The target is a bacterial SRPBCC family protein: MTGCTESSLGLIYRELDETVESLVPVVEALLQHIAPAEAVTCESDEAGYRLATRIRFPDGIGRGHVVAQLFRYRETVRLDVEISHNRMLARHDGRASDRRCYLNDFVATVSLPAKVDHLPPDFERSVLSGVRNAIHAVQRYNRAQAAPWNQITVAAAEPAMADLVLG

The starting binder is a nanobody (VHH), numbered sequentially along its chain: QVQLQESGGGLVQPGGSLRLSCAASGSIGNLIGMGWYRQTPGNQRELVATIYNTGATDYADSLKGRFTISRENAENTVYLQMNSLKPEDTAIYYCKYEQAVRPREGVEYWGQGTQVTVSS

Computed backbone of the complex, before any changes:
Amino acid sequence: MTGCTESSLGLIYRELDETVESLVPVVEALLQHIAPAEAVTCESDEAGYRLATRIRFPDGIGRGHVVAQLFRYRETVRLDVEISHNRMLARHDGRASDRRCYLNDFVATVSLPAKVDHLPPDFERSVLSGVRNAIHAVQRYNRAQAAPWNQITVAAAEPAMADLVLG
Amino acid sequence: QVQLQESGGGLVQPGGSLRLSCAASGSIGNLIGMGWYRQTPGNQRELVATIYNTGATDYADSLKGRFTISRENAENTVYLQMNSLKPEDTAIYYCKYEQAVRPREGVEYWGQGTQVTVSS
Repeated sequence: MTGCTESSLGLIYRELDETVESLVPVVEALLQHIAPAEAVTCESDEAGYRLATRIRFPDGIGRGHVVAQLFRYRETVRLDVEISHNRMLARHDGRASDRRCYLNDFVATVSLPAKVDHLPPDFERSVLSGVRNAIHAVQRYNRAQAAPWNQITVAAAEPAMADLVLG
Repeated sequence: QVQLQESGGGLVQPGGSLRLSCAASGSIGNLIGMGWYRQTPGNQRELVATIYNTGATDYADSLKGRFTISRENAENTVYLQMNSLKPEDTAIYYCKYEQAVRPREGVEYWGQGTQVTVSS
């Protein structure tokens, strides 16, 4: 730290920026836990940090990423988590489509004070649950869209995408 | 659309107390925070208190100790307990509700305002 005098607002923003920096490895660990076999990427810009890891669907159909954005927002540190994924669209004749639909699910947001050194456990649980639900929803959607039309009425429908809300 | 319903304002003598409430309803997204701001004629709105989705609070320095913000879980209702009221607390008090529907976004909603008047 320099010996310069700072305003009260400047000190708060510095503390928040330091908190963002200190939380990067915490967010990396969360993403690594979600996808133990995948690398976590981390990029910075003027707005903050963007961390991402790839998720693999158990049946190998489709691709997705968990994306975490960690940034100063007003007088807090904010962490937003989304899932981006693609899925194949089925044709009405039951044949697989070569079209892909890239969908983003906004999983969770949390506002943290300065100097926090961990994520709230409720938030972490919500992220893990949201990722699991999104993976399952994409799989079920893809399977339902690929099924022959004469079998569509037999499958029990599950939500195509799960909505996740921290509240 | 999110609707905010404010209540609890009015006329009170110096030293008295009031409790403001604000309930959010409608198209509720991911809560970022709720709070109270106040405004006197000719001035900008100023922060009174905010409570975030973590339960963390932020107060204007001059009001700390006299005002307390709290939130009902799962009902999107916020309260402001105002004690030891002074004539300079006379203002219109506005509820603010902020939510996100996309990453990096914040959408603010404001109440109509409720008048608090502190005079003998």

All structures and outcomes here are computed, not measured, with each sequence change judged by its predicted interface.

## Round 1: G29L/P103Y

The binder's G29, in CDR1, has no steady target contact, while P103 in CDR3 rests against target E82 and F106. With G29L/P103Y, predicted binding is much weaker than for the starting design, and the pair is dropped. No reliable pose emerges. Both replacements add bulk and remove a residue with unusual backbone preferences, so either could disturb its loop.

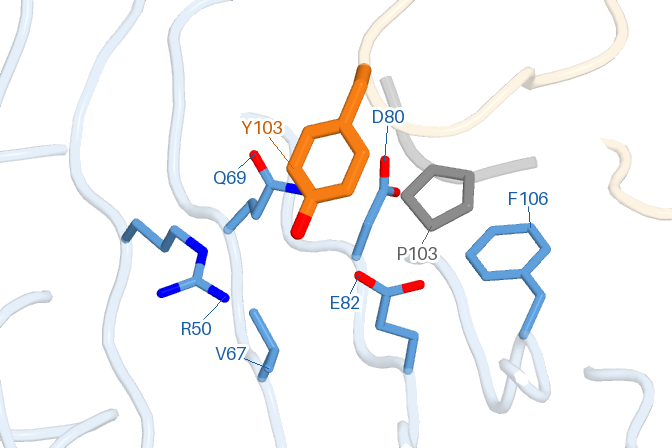
P103Y (old side chain gray, new orange) is overlaid on the earlier pose near target Q69, E82 and F106 (blue). Throughout, dashed lines are the polar contacts of just the one model drawn; the text goes by what most predictions agree on, which may be fewer bonds.

## Round 2: T54Q/G106P

In CDR2, T54 hydrogen-bonds to the backbone of target S111; in CDR3, G106 only grazes target Y73 and R78. Predicted binding falls sharply with T54Q/G106P, so the starting design stays. The binder's placement becomes uncertain. Glutamine may be too long for threonine's hydrogen bond, or proline may constrain CDR3 unfavorably.

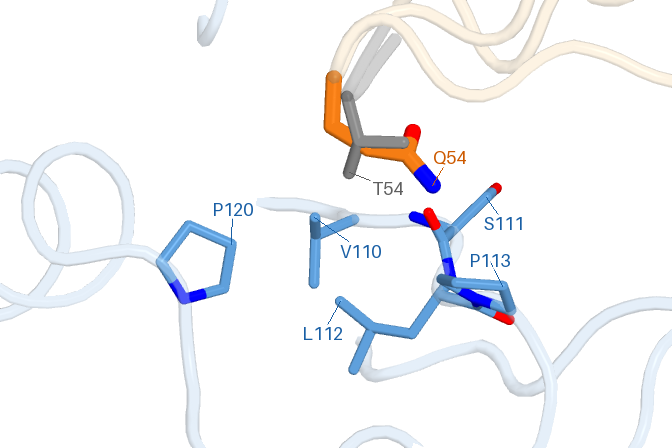
T54Q is overlaid on the earlier pose beside target V110, S111 and L112.

## Round 3: Y52D

The CDR2 residue Y52 lies against target T76 and S111. Y52D alone makes predicted binding much weaker and is discarded. There is no dependable pose to inspect, but aspartate likely cannot cover the same surface as the ring, and it brings a charge that is costly to bury.

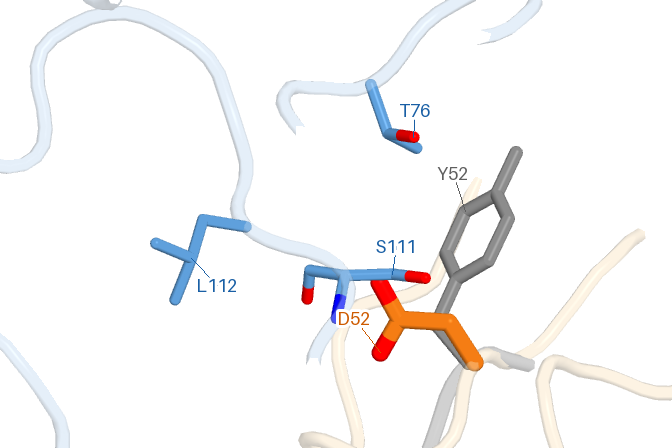
Y52D is overlaid on the earlier pose with target T76, S111 and L112.

## Round 4: E105P/G106D

The backbone of binder E105 hydrogen-bonds to target R78, which neighboring G106 brushes along with target Y73. E105P/G106D gives far weaker predicted binding and is not kept. The complex is too uncertain to assign contacts. Proline lacks an amide hydrogen and restricts the backbone, which could disrupt the bond to R78, though the aspartate may also contribute.

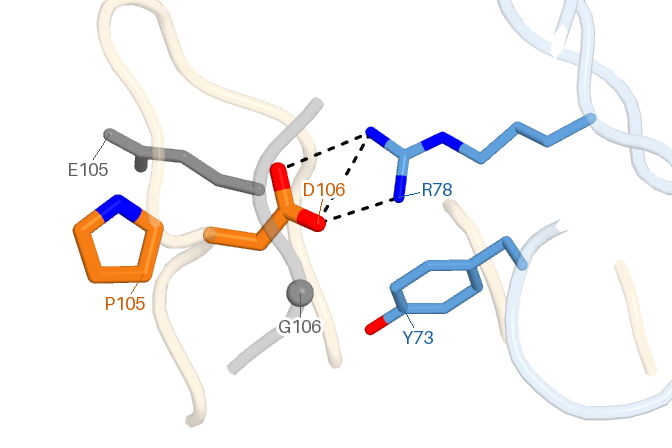
E105P/G106D is shown with target Y73 and R78.

## Round 5: A56L/G106A

A56 in CDR2 has no consistent target contact, and G106 has only its light touch on target Y73 and R78. Predicted binding is stronger with A56L/G106A, which becomes the best design so far. L56 reaches target P113, A106 remains a glancing contact, and binder P103 gains packing against target Q69. Leucine against proline is a plausible hydrophobic gain, and alanine may steady CDR3, but their effects cannot be separated.

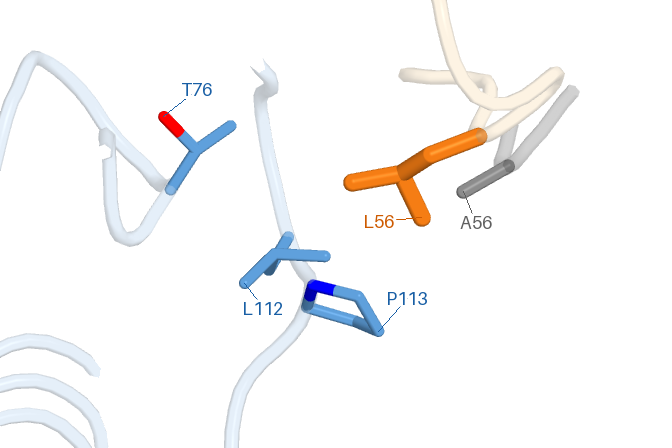
A56L is shown beside target T76, L112 and P113.

## Round 6: N30F/R102L

N30 in CDR1 packs against target F106, while R102 in CDR3 skims target R78, D80 and F106. N30F/R102L weakens predicted binding relative to the best design so far and is set aside.

F30 spreads over target F106, V107 and A108, and L102 meets target E82 and F106. Binder T54 and R104 gain contacts with target V110 and Y49, respectively, but binder P103 loses target Q69, E82 and F106. The new packing partly displaces old packing, although that alone may not explain the decline.

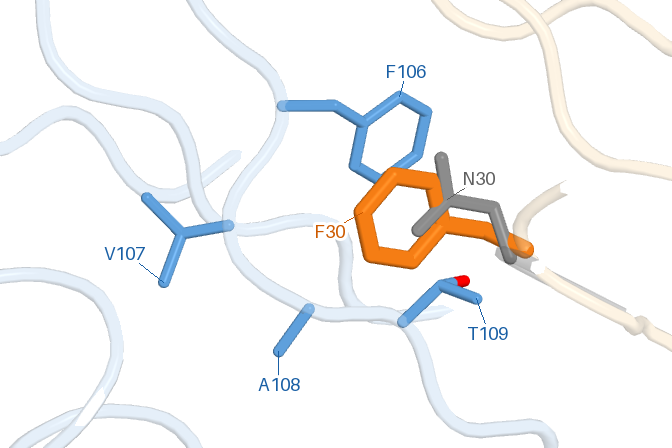
N30F is shown with target F106, V107, A108 and T109.

## Round 7: R104G/E105Q

Binder R104 forms a salt bridge with target D45, hydrogen-bonds to Q69, packs against Q69 and F71, and bonds through its backbone to D80. Binder E105 makes the backbone hydrogen bond to target R78. With R104G/E105Q, predicted binding is much weaker, and neither is retained.

The pose shifts: G104 keeps only the bond to D80, and Q105 makes just faint contact with R78 and D80. Losing the arginine side chain is a likely cause, though it is not tested alone here.

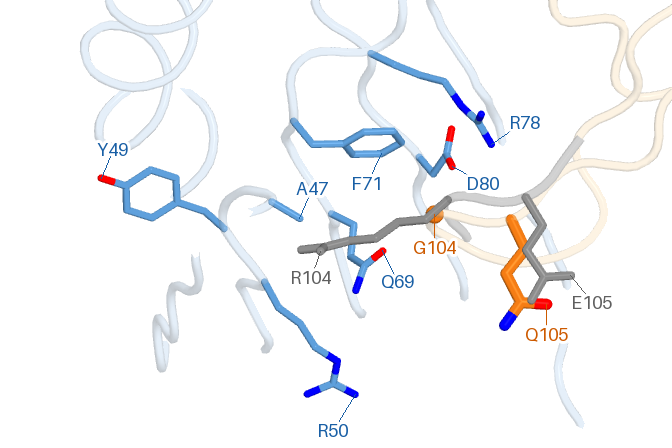
R104G/E105Q is shown among target Q69, F71, R78 and D80.

## Round 8: D58V

D58 in CDR2 sits close to target E75, placing two negative charges together. D58V strengthens predicted binding and joins the best design so far. V58 packs against E75, and binder Y52 gains a hydrogen bond to that glutamate, while binder N53 loses one to the backbone of target T109. Removing the repulsion probably lets E75 settle against CDR2.

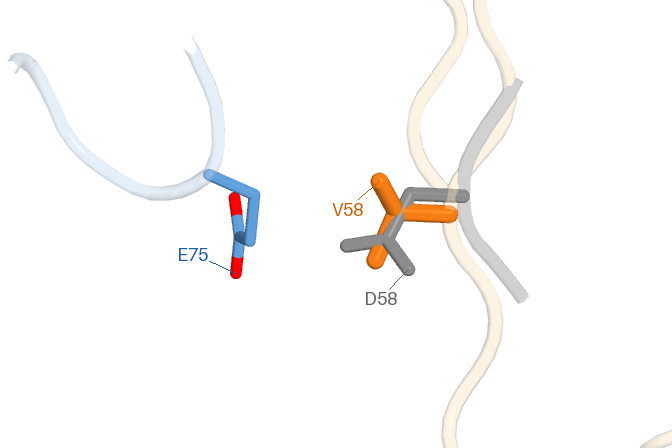
D58V is shown next to target E75.

## Round 9: R104W

Binder R104 contacts target D45, Q69, F71 and D80. Predicted binding is weaker with R104W, so arginine stays. Tryptophan packs against target A47, G48, Q69 and F71 and still hydrogen-bonds to Q69, but the D45 salt bridge and the backbone bond to D80 disappear. Broader packing apparently does not make up for the lost polar interactions.

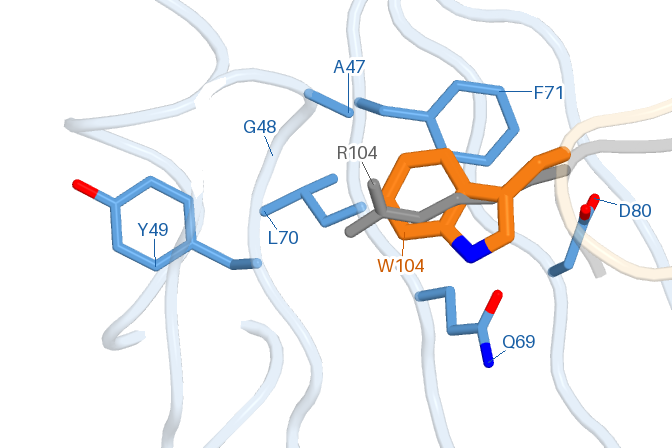
R104W is shown with target A47, G48, Q69 and F71.

## Round 10: R102L

Binder R102, in light contact with target R78, D80 and F106, is now replaced alone. R102L leaves predicted binding about the same and is not adopted. Leucine takes up packing on target E82 and F106 as binder P103 gives it up, which looks like an even trade. This points toward N30F or the combination as the difficulty in round 6, although the background now includes V58.

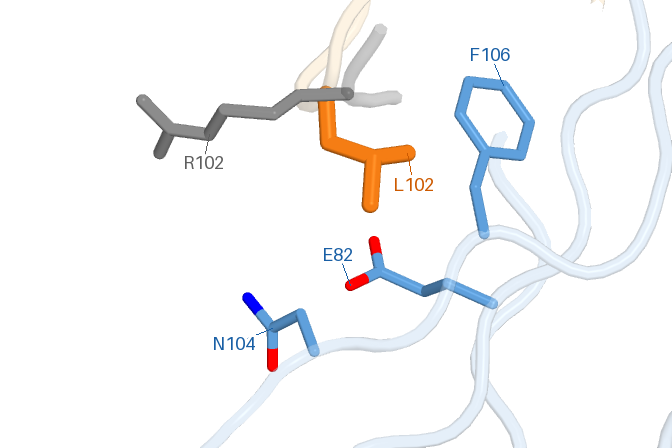
R102L is shown near target E82, N104 and F106.

## Round 11: N30Y/L31I

In CDR1, N30 rests on target F106 and L31 grazes target T109. Predicted binding is essentially unchanged by N30Y/L31I, and the best design so far stands. Y30 packs against target F106, V107 and A108 and hydrogen-bonds to the F106 backbone, while I31 still only brushes T109. The contacts do not explain why these additions bring no gain.

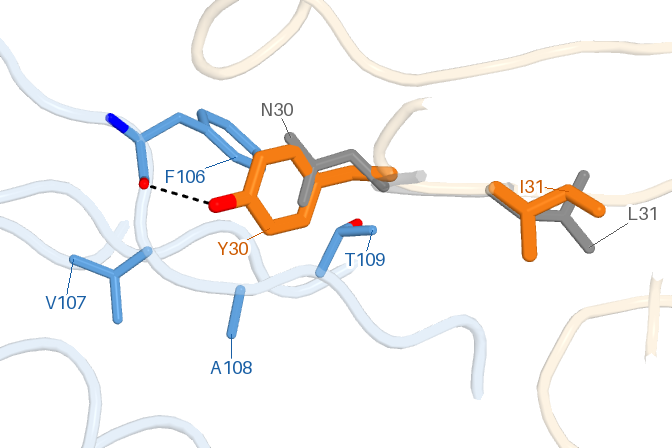
N30Y/L31I is shown along target F106, V107, A108 and T109.

## Round 12: R104I/E108F

Both CDR3 residues form salt bridges: R104 with target D45, alongside its Q69, F71 and D80 contacts, and E108 with target R74. R104I/E108F leads to much weaker predicted binding and is dropped. No credible pose remains. Neither hydrophobic side chain can pair with a charge, so losing both bridges is a plausible cause.

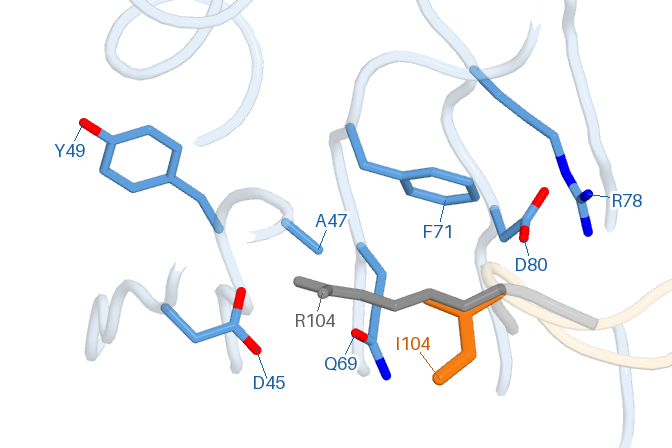
R104I is overlaid on the earlier pose among target D45, Q69, F71 and D80.

## Round 13: N53Q/R102Q

N53 in CDR2 packs against target V110 and hydrogen-bonds to the S111 backbone; binder R102 skims target R78, D80 and F106. Predicted binding weakens greatly with N53Q/R102Q, which is left behind.

Q53 loses both interactions and merely brushes target T109, whereas Q102 keeps the same light contacts. Since position 102 tolerates leucine, N53Q is the likelier cause: one extra methylene may carry the amide past its backbone partner.

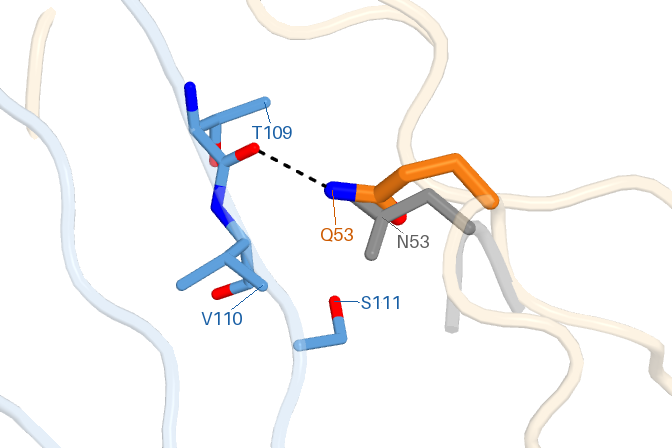
N53Q is shown beside target T109, V110 and S111.

## Round 14: I32D/K96Q

I32 in CDR1 packs against target Y73 and R78, and binder K96 lies near the like-charged target R74. For I32D/K96Q, predicted binding is far weaker, and both are discarded. The binder has no well-defined placement. Aspartate probably sacrifices useful nonpolar packing despite the nearby arginine, and any benefit from neutralizing K96 cannot be judged.

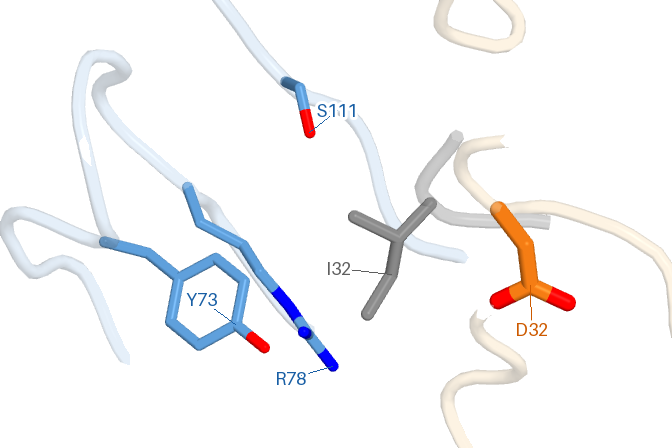
I32D is shown with target Y73, R78 and S111.

## Round 15: P103H/A106M

Binder P103 packs against target Q69, D80, E82 and F106, while binder A106 lightly touches target Y73 and R78. P103H/A106M yields stronger predicted binding and is carried forward.

H103 makes a backbone hydrogen bond to target E82, and M106 packs against Y73. Binder R102 gains packing on target E82 and N104, while binder R104 loses its backbone bond to D80. Replacing proline frees an amide hydrogen and methionine extends the nonpolar reach, so either or both may help.

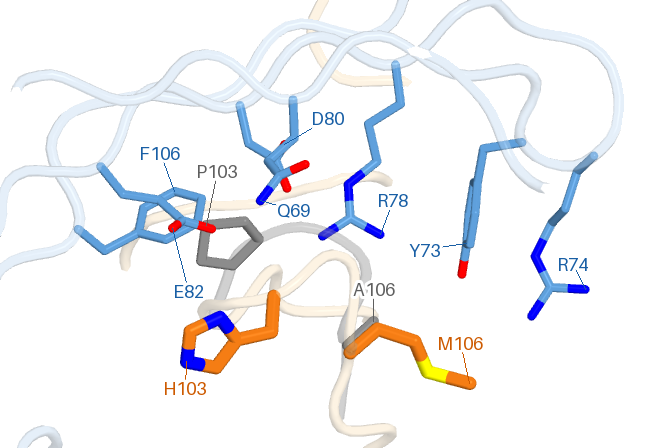
P103H/A106M is shown with target Y73, R78, E82 and F106.

## Round 16: Y52F/E105G

Binder Y52 hydrogen-bonds to target E75 and packs against T76 and S111; binder E105 bonds through its backbone to target R78. Predicted binding is much weaker with Y52F/E105G, so neither is kept. The pose is unresolved. Phenylalanine lacks the hydroxyl suited to E75, and glycine may loosen CDR3, but the pair does not show which matters more.

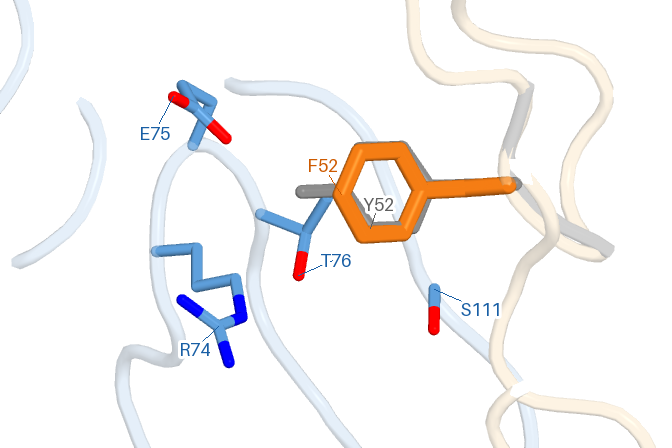
Y52F is overlaid on the earlier pose near target E75, T76 and S111.

## The final design and what the target wants

The best design overall carries A56L/D58V/P103H/G106M, with a confidently modelled interface and much stronger predicted binding than the start: QVQLQESGGGLVQPGGSLRLSCAASGSIGNLIGMGWYRQTPGNQRELVATIYNTGLTVYADSLKGRFTISRENAENTVYLQMNSLKPEDTAIYYCKYEQAVRHREMVEYWGQGTQVTVSS

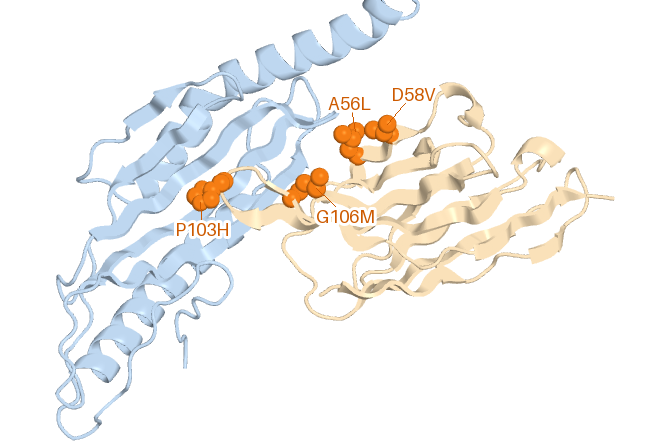
The final complex shows the target in pale blue, the binder in pale orange and the changed side chains as orange spheres.

In CDR2, the predictions favor tyrosine at 52 against target E75, T76 and S111, and short polar side chains at 53 and 54 that bond to the S111 backbone. They also favor leucine at 56 against target P113 and uncharged valine at 58 beside E75.

In CDR3, they favor arginine at 104, spanning target D45, Q69 and F71. Binder E98 and E108 pair with target R74, R102 pairs with target E82, and the backbones of H103 and E105 bond to target E82 and R78, respectively. Nonpolar M106 and CDR1's I32 cover target Y73.

Single replacements argue against aspartate at 52 or 58 and tryptophan at 104. Paired replacements suggest, less firmly, avoiding longer side chains at 53 and 54, a charge at 32, and proline at 105 or 106. Extra packing from an aromatic residue at 30 or leucine at 102 brings no predicted gain in the variants tried.